Engineer: This site mixes acidic, basic and greasy side chains across helices, strands and loops, so a binder has to cover nonpolar surface without stranding charges. The target is a YlxR family protein from a Deltaproteobacteria bacterium, and the binder is a nanobody, numbered sequentially along its chain.

The target sequence is: MSKSLQLRTCLGCGQRAPQPELVRLAAMPDGAIAADWRHRQPGRGGYLHQERSCWERFAARKGPVRSLQRSMSRAERQLLVARLRADSEL

The starting nanobody is: QVQLQESGGGLVQAGGSLRLSCAASGRTDILYAMGWFRKAPGKEREFVAAIDLNEDNTYYADSVKGRFAFSRDNAKNTVYLQMNSLKPEDTAVYYCVAKRPGKGSISDPESYNYWGQGTQVTVSS

This is the structural model for those sequences.
């Protein structure tokens, strides 16, 4: 059994979960927040379950995202979630 | 989405070695882990080994630890399973598997989203 399961808080549901259950969100070089599938982007990351309920909760809010050390508008959150939804359907 | 192709199976004498390969293609950037399961007649699918693609941590079933070695080619989306000191009880169809981030442990077959066709390994006594 693997130990060292890092727990992260989901930006959607607010629950703590092992990191492998979550998709990491990070700032890209152009400043946009996107999925960081391979954990290549430096800095603080946000985390989100790949589940419709968590996507909807995150996209319905606006304002500060402390784990990313910036704010995200509702429009930015909606665009991010739309991308995550499209990726999950591949 | 993601296609997995195994190779390297075959017939080998007990005590021998085989090296399995699995090439992944398609949207491999969304994968969290790759690994191997095996299925012998009359038995349930059994976890063999897996690797966390982001941190390169490897995991082994107790039954193969010390005998099997998991590795990958960083330049290609290919993983390998070096199987040494093979025993007749290692006889099975070996499946390459891959998973996206999601619930379920790395040893749970239900947590894996993608499965290869399988490659037969037969170890004769």
């Amino acid at each position: 059994m693997s130990k060292s399961l890092q727990l992260r808080t989901c930006l959607g549901c607010g629950q703590r979960a092992p990191q492998p259950e979550l998709v990491r969100l990070a700032a890209m070089p152009d400043g946009a927040i996107a999925a960081d599938w391979r954990h290549r982007q430096p800095g603080r990351g946000g985390y989100l379950h790949q589940e419709r309920s968590c996507w909807e909760r995150f996209a319905a809010r606006k304002g500060p995202v402390r784990s990313l050390q910036r704010s995200m508008s509702r429009a930015e959150r909606q665009l991010l979630v739309a991308r995550l939804r499209a990726d999950s359907e591949l | 989405q993601v296609q997995l192709q195994e190779s390297g199976g075959g017939l080998v004498q007990a005590g021998g070695s085989l090296r399995l390969s699995c090439a992944a293609s398609g949207r491999t950037d969304i994968l969290y882990a790759m690994g191997w399961f095996r299925k012998a007649p009359g038995k349930e699918r059994e976890f063999v080994a897996a690797i966390d693609l982001n941190e390169d941590n490897t995991y082994y079933a107790d039954s193969v630890k010390g005998r099997f070695a998991f590795s990958r080619d960083n330049a290609k989306n290919t993983v390998y399973l070096q199987m040494n000191s093979l025993k007749p009880e290692d006889t099975a169809v070996y499946y390459c598997v891959a998973k996206r981030p999601g619930k379920g442990s790395i040893s749970d077959p239900e947590s894996y989203n993608y499965w290869g066709q399988g490659t037969q390994v037969t170890v004769s006594s």

Analyst: Every structure and binding outcome here comes from computation, not experiment. Each mutant is compared with its parent, the best design up to that point.

Engineer: Is I30F, in the binder's CDR1, favourable or unfavourable for binding?

Analyst: Unfavourable, by prediction. Neither the starting nanobody nor the mutant settles reliably on the target, so no trustworthy contacts explain why the aromatic ring fares worse than isoleucine. Ile30 stays.

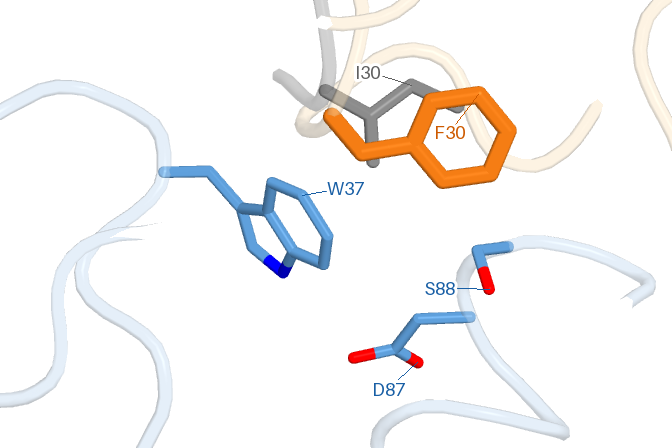
The I30F swap near target Trp37, Asp87 and Ser88, with the old side chain in gray, the new one in orange and target residues in blue. Throughout, dashed lines are the polar contacts of just the one model drawn; the discussion ignores those that don't recur across predictions.

Engineer: In which direction does L53R, in CDR2, push binding?

Analyst: Downward, in the model. The swap replaces a greasy side chain with a positive one, but the placement remains uncertain with either, so the cause is unclear. Leu53 stays.

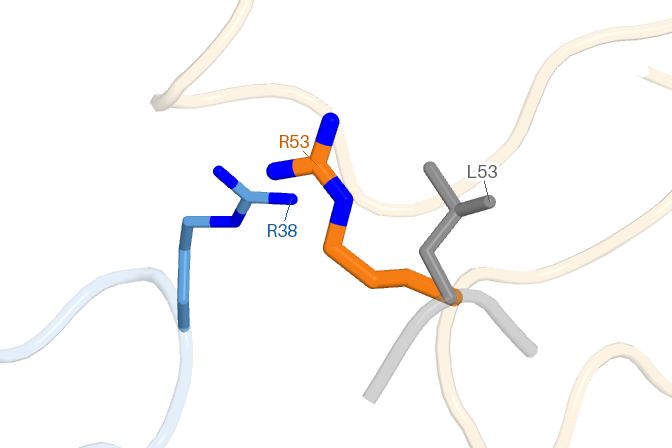
The L53R swap with target Arg38.

Engineer: Does binding rise after K103R, in CDR3?

Analyst: Yes, it is predicted to rise, and the nanobody now has a credible pose. Arg103 forms salt bridges with target Glu21 and Glu51, hydrogen-bonds to His49, and lies against His49 and Glu51. Lysine carries the same charge, so the advantage probably comes from arginine's broad guanidinium group, which can donate hydrogen bonds in several directions. This mutant becomes the parent.

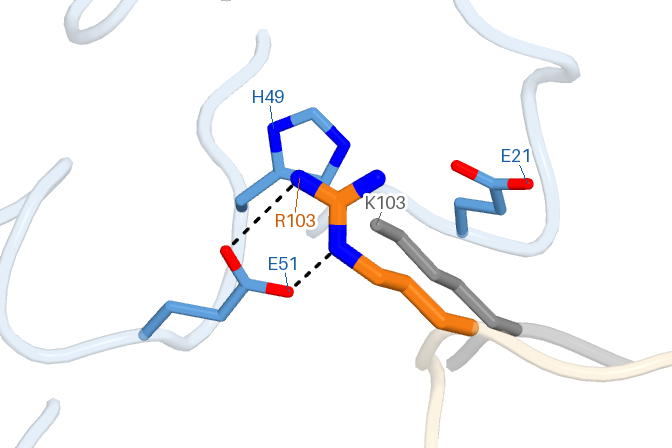
The K103R swap with target Glu21, His49 and Glu51.

Engineer: Is binding enhanced by Y32A+Y59V+G102A, which alters each CDR?

Analyst: Yes, greatly enhanced in the prediction, and the pose shifts. Binder Ala32 touches target Pro20, as the tyrosine did. Val59 meets target Leu5, where Tyr59 had no consistent partner. The backbone hydrogen bond from binder position 102 moves from target Pro20 to Glu21.

In CDR2, Asp52 gains contact with Pro20, Glu55 hydrogen-bonds to target Gln19, and Asn54 goes from leaning on target Arg38 to bonding with its backbone. CDR1 gives up the Arg27 salt bridge to target Asp87 and the Asp29 backbone bond to Arg38. Removing bulky tyrosines may let the loops reseat, but this mutant cannot apportion the credit. All three swaps carry forward.

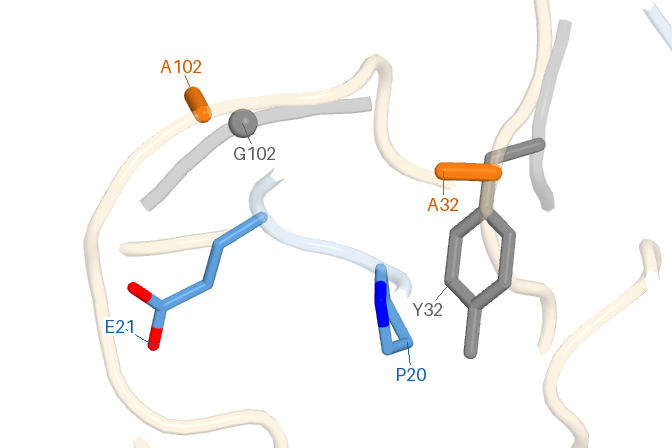
The G102A and Y32A swaps with target Pro20 and Glu21.

Engineer: What does R103T do to target engagement?

Analyst: Probably much weaker engagement, according to the model. Threonine still touches target His49 and Glu51 and hydrogen-bonds to Glu51, but the salt bridge and the bond to His49 disappear. Despite some new packing elsewhere, binder Ala102, Asn54 and Glu55 also lose hydrogen bonds. A short, neutral side chain seems unable to replace arginine's reach and charge. Arg103 stays.

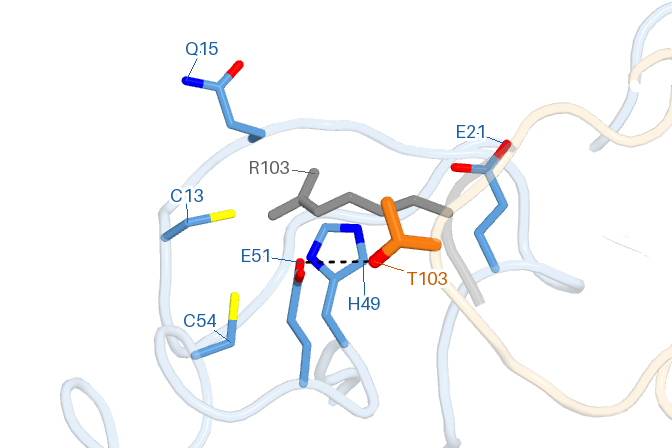
The R103T swap with target residues including Glu21, His49 and Glu51.

Engineer: Should P101N, in CDR3, be considered a gain-of-binding variant?

Analyst: No, it is predicted to lose binding heavily. Binder Pro101 nestles against target Leu22, Val23 and Trp37, whereas with asparagine no dependable pose remains. Proline offers a nonpolar ring and restricts the backbone, and a flexible polar residue likely sacrifices both benefits. Pro101 stays.

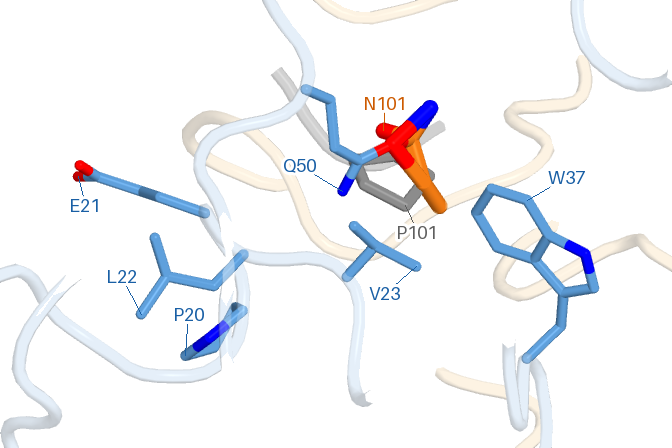
The P101N swap with target residues including Leu22, Val23 and Trp37.

Engineer: Is A102G, which restores the original glycine, favourable or unfavourable?

Analyst: Unfavourable, as computed. Both residues make the same backbone hydrogen bond to target Glu21, so the contacts do not explain the drop. Alanine may help by limiting the loop's flexibility. This suggests that G102A contributes to the earlier combined gain, and Ala102 stays.

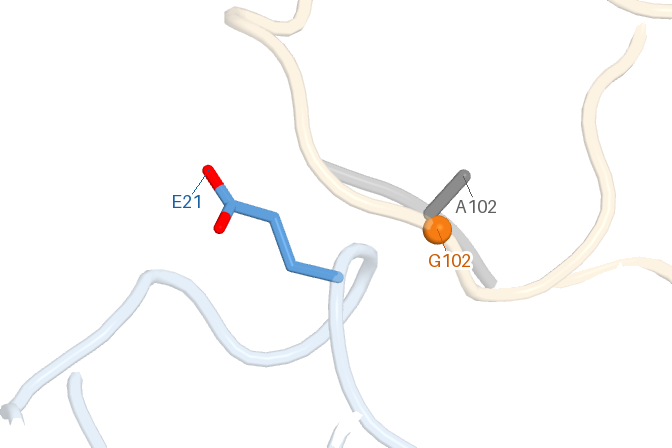
The A102G swap with target Glu21.

Engineer: Which way does D29W, in CDR1, push binding?

Analyst: Upward, by prediction. Binder Asp29 only grazes target Trp37 and Arg38, while Trp29 rests against Trp37 and Leu90. Binder Ile30 gives up its contact with Trp37, and Asn54 gains a hydrogen bond to the backbone of target His39. The large indole plausibly covers nonpolar surface that a small carboxylate cannot. This is the new parent.

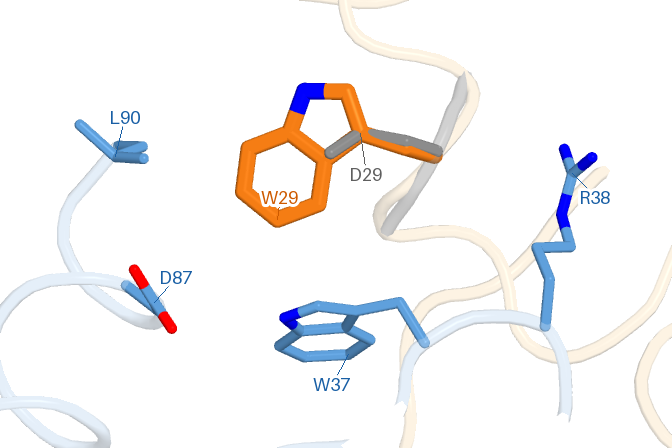
The D29W swap with target Trp37, Arg38, Asp87 and Leu90.

Engineer: Does binding rise after N57D, in CDR2?

Analyst: Yes, the modelled binding rises. Binder Asn57 merely brushes target Ser4, Leu5 and Gln6, whereas Asp57 hydrogen-bonds to Gln6. The side chains are nearly the same size, so the gain may reflect the carboxylate being a stronger hydrogen-bond acceptor. Asp57 joins the parent.

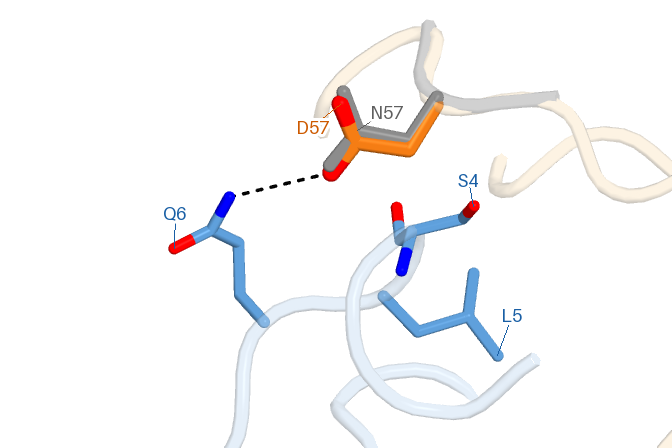
The N57D swap with target Ser4, Leu5 and Gln6.

Engineer: Is binding enhanced by D52L, also in CDR2?

Analyst: No, it is predicted to be sharply diminished. Leucine keeps the aspartate's contact with target Pro20 and adds Leu5, and binder Ala102 gains a backbone bond to Pro20. However, binder Trp29 comes away from target Asp87 and Leu90, and Leu53 from Arg38. The local gain seems to come at the expense of the fit elsewhere. Asp52 stays.

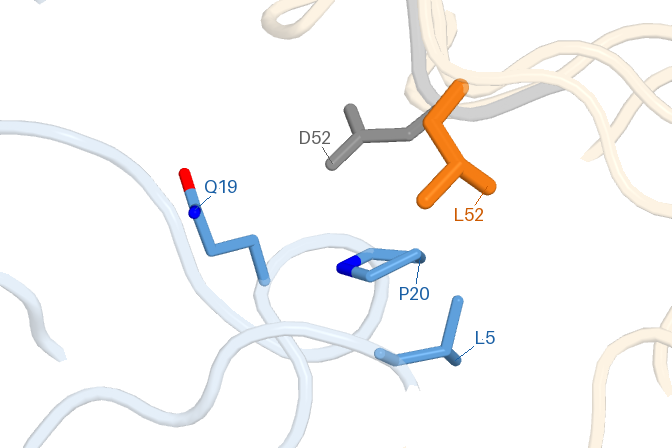
The D52L swap with target Leu5, Gln19 and Pro20.

Engineer: What is the consequence of L31F, in CDR1, for engagement?

Analyst: Probably no change in engagement, going by the prediction. Both side chains only skim target Arg38, so the ring finds little to grip. The bond from binder Asp57 to target Gln6 drops out without an evident penalty, a caution against making too much of that bond. Leu31 stays.

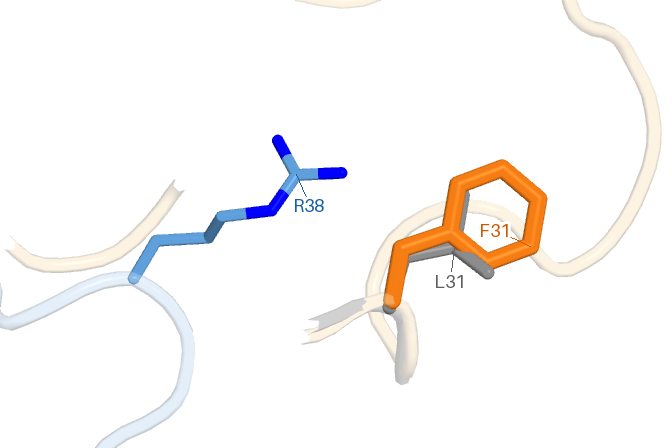
The L31F swap with target Arg38.

Engineer: Does D52Y count as a gain-of-binding variant?

Analyst: No, its predicted effect is about neutral, although the pose shifts. Tyrosine keeps the contact with target Pro20 and adds Ser4. Binder Arg27 gains a salt bridge and a hydrogen bond to target Asp87, and Asn54 bonds to the Trp37 backbone. Meanwhile, binder Thr28 loses its bond to Arg38, Trp29 leaves Leu90, and Ala32 leaves Pro20.

These changes appear to cancel. Since tyrosine is tolerated, bulk alone cannot explain the leucine result. Asp52 stays.

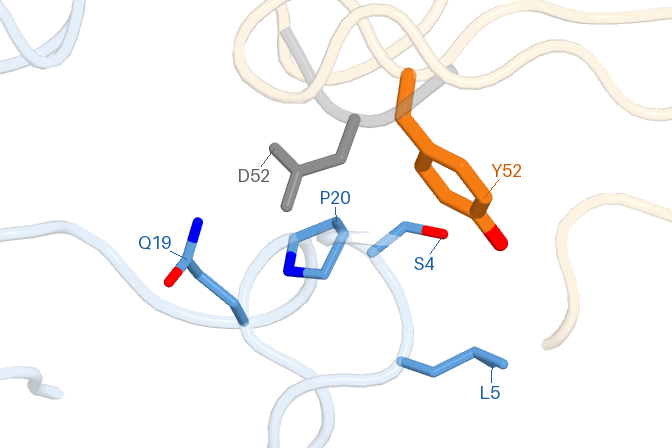
The D52Y swap with target Ser4, Leu5, Gln19 and Pro20.

Engineer: Is I30L favourable or unfavourable?

Analyst: Neither; it looks neutral in the model. Binder Ile30 is now at the fringe of target Trp37, and leucine sits against both Trp37 and Leu90. Neighbouring Trp29 loses contact with target Asp87, however, so the swap may simply redistribute packing within CDR1. The parent is unchanged.

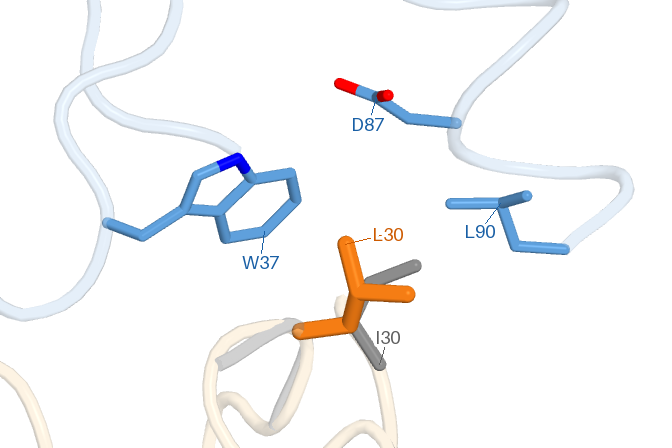
The I30L swap with target Trp37, Asp87 and Leu90.

Engineer: In which direction does P101N push binding now that the parent carries Trp29 and Asp57?

Analyst: Steeply downward, as modelled. Proline's fit against target Leu22, Val23 and Trp37 again gives way to an uncertain placement of the nanobody. The gains in the other loops apparently cannot compensate, so Pro101 stays.

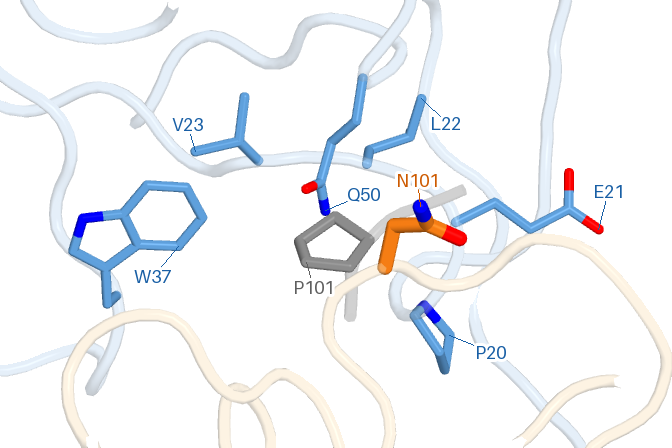
The P101N swap in this parent, with target residues including Leu22, Val23 and Trp37.

Engineer: Does binding rise after L53F?

Analyst: No, it is predicted to fall. Phenylalanine lies against target Arg38, just as leucine does, but binder Asn54 loses its hydrogen bond to the Arg38 backbone. Asn54 takes over from Glu55 in leaning on target Gln19, and binder Tyr60 reaches target Ser2. The larger side chain may nudge CDR2 out of place. With arginine also faring worse here, Leu53 stays.

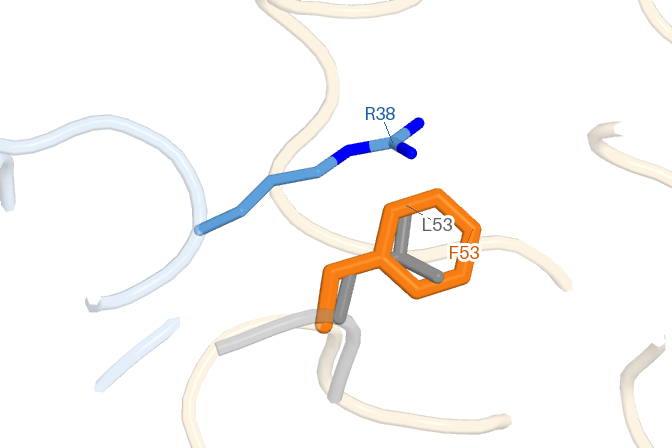
The L53F swap with target Arg38.

Engineer: Is binding enhanced by R103Y?

Analyst: No, it is greatly diminished in the prediction. Tyrosine still covers target His49 and Glu51 and makes a backbone hydrogen bond with Glu51, but arginine's salt bridge and its bonds to Gln15 and His49 are gone. Binder Glu55 also loses its salt bridge to target Arg8, Trp29 leaves Leu90, and Asn54 releases the His39 backbone. New hydrogen bonds from binder Arg27 and Leu31 do not make up the difference. Together with lysine and threonine, this suggests the position needs both charge and arginine's bonding geometry. Arg103 stays.

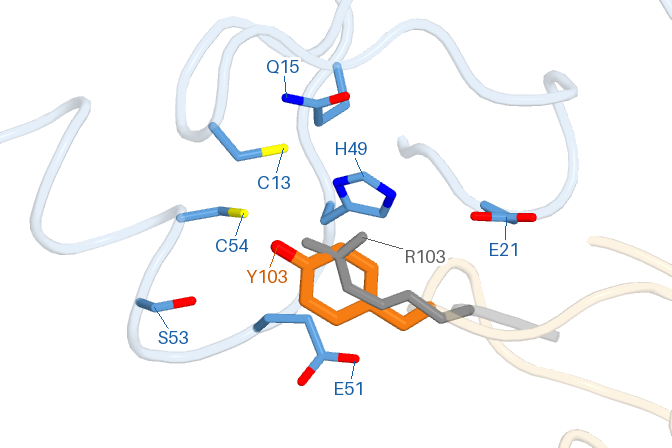
The R103Y swap with target residues including Gln15, Glu21, His49 and Glu51.

Engineer: Which design comes out best overall?

Analyst: The one carrying D29W+Y32A+N57D+Y59V+G102A+K103R. It is predicted to bind far better than the starting nanobody, and its interface is modelled with confidence.

Its sequence is: QVQLQESGGGLVQAGGSLRLSCAASGRTWILAAMGWFRKAPGKEREFVAAIDLNEDDTVYADSVKGRFAFSRDNAKNTVYLQMNSLKPEDTAVYYCVAKRPARGSISDPESYNYWGQGTQVTVSS

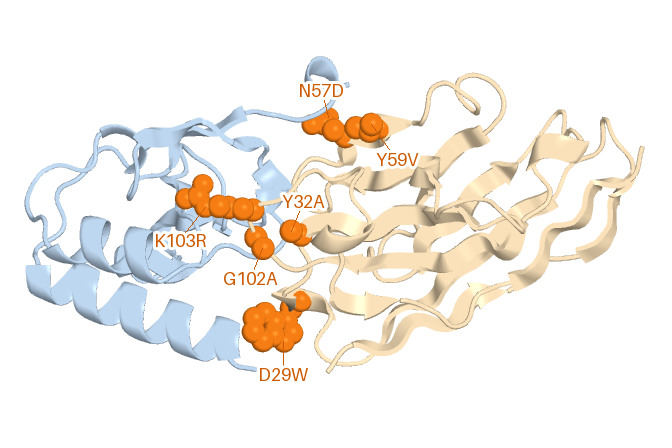
The whole final complex, with the target in pale blue, the binder in pale orange and the side chains that differ from the start as orange spheres.

Engineer: So what does this target want from a binder?

Analyst: The predictions favour a CDR3 anchored by proline at 101, against target Leu22, Val23 and Trp37, and arginine at 103, reaching Gln15, His49 and Glu51. Between them, alanine suits position 102 better than glycine. In CDR1, they favour tryptophan at 29, covering target Trp37, Asp87 and Leu90.

In CDR2, they favour leucine at 53 against target Arg38 and aspartate at 57 near Gln6. Binder Asn54 and Glu55 supply polar links to target Arg8, Gln19, Arg38 and His39, though neither is varied. The smaller Ala32 and Val59, beside target Pro20 and Leu5, are supported only as part of a combined swap.

The predictions argue against replacing Pro101 with asparagine, giving up Arg103, putting leucine at 52, or putting arginine or phenylalanine at 53. The nonpolar swaps at 30 and 31 bring no predicted benefit. Added packing appears worthwhile only when it leaves the rest of the interface largely in place.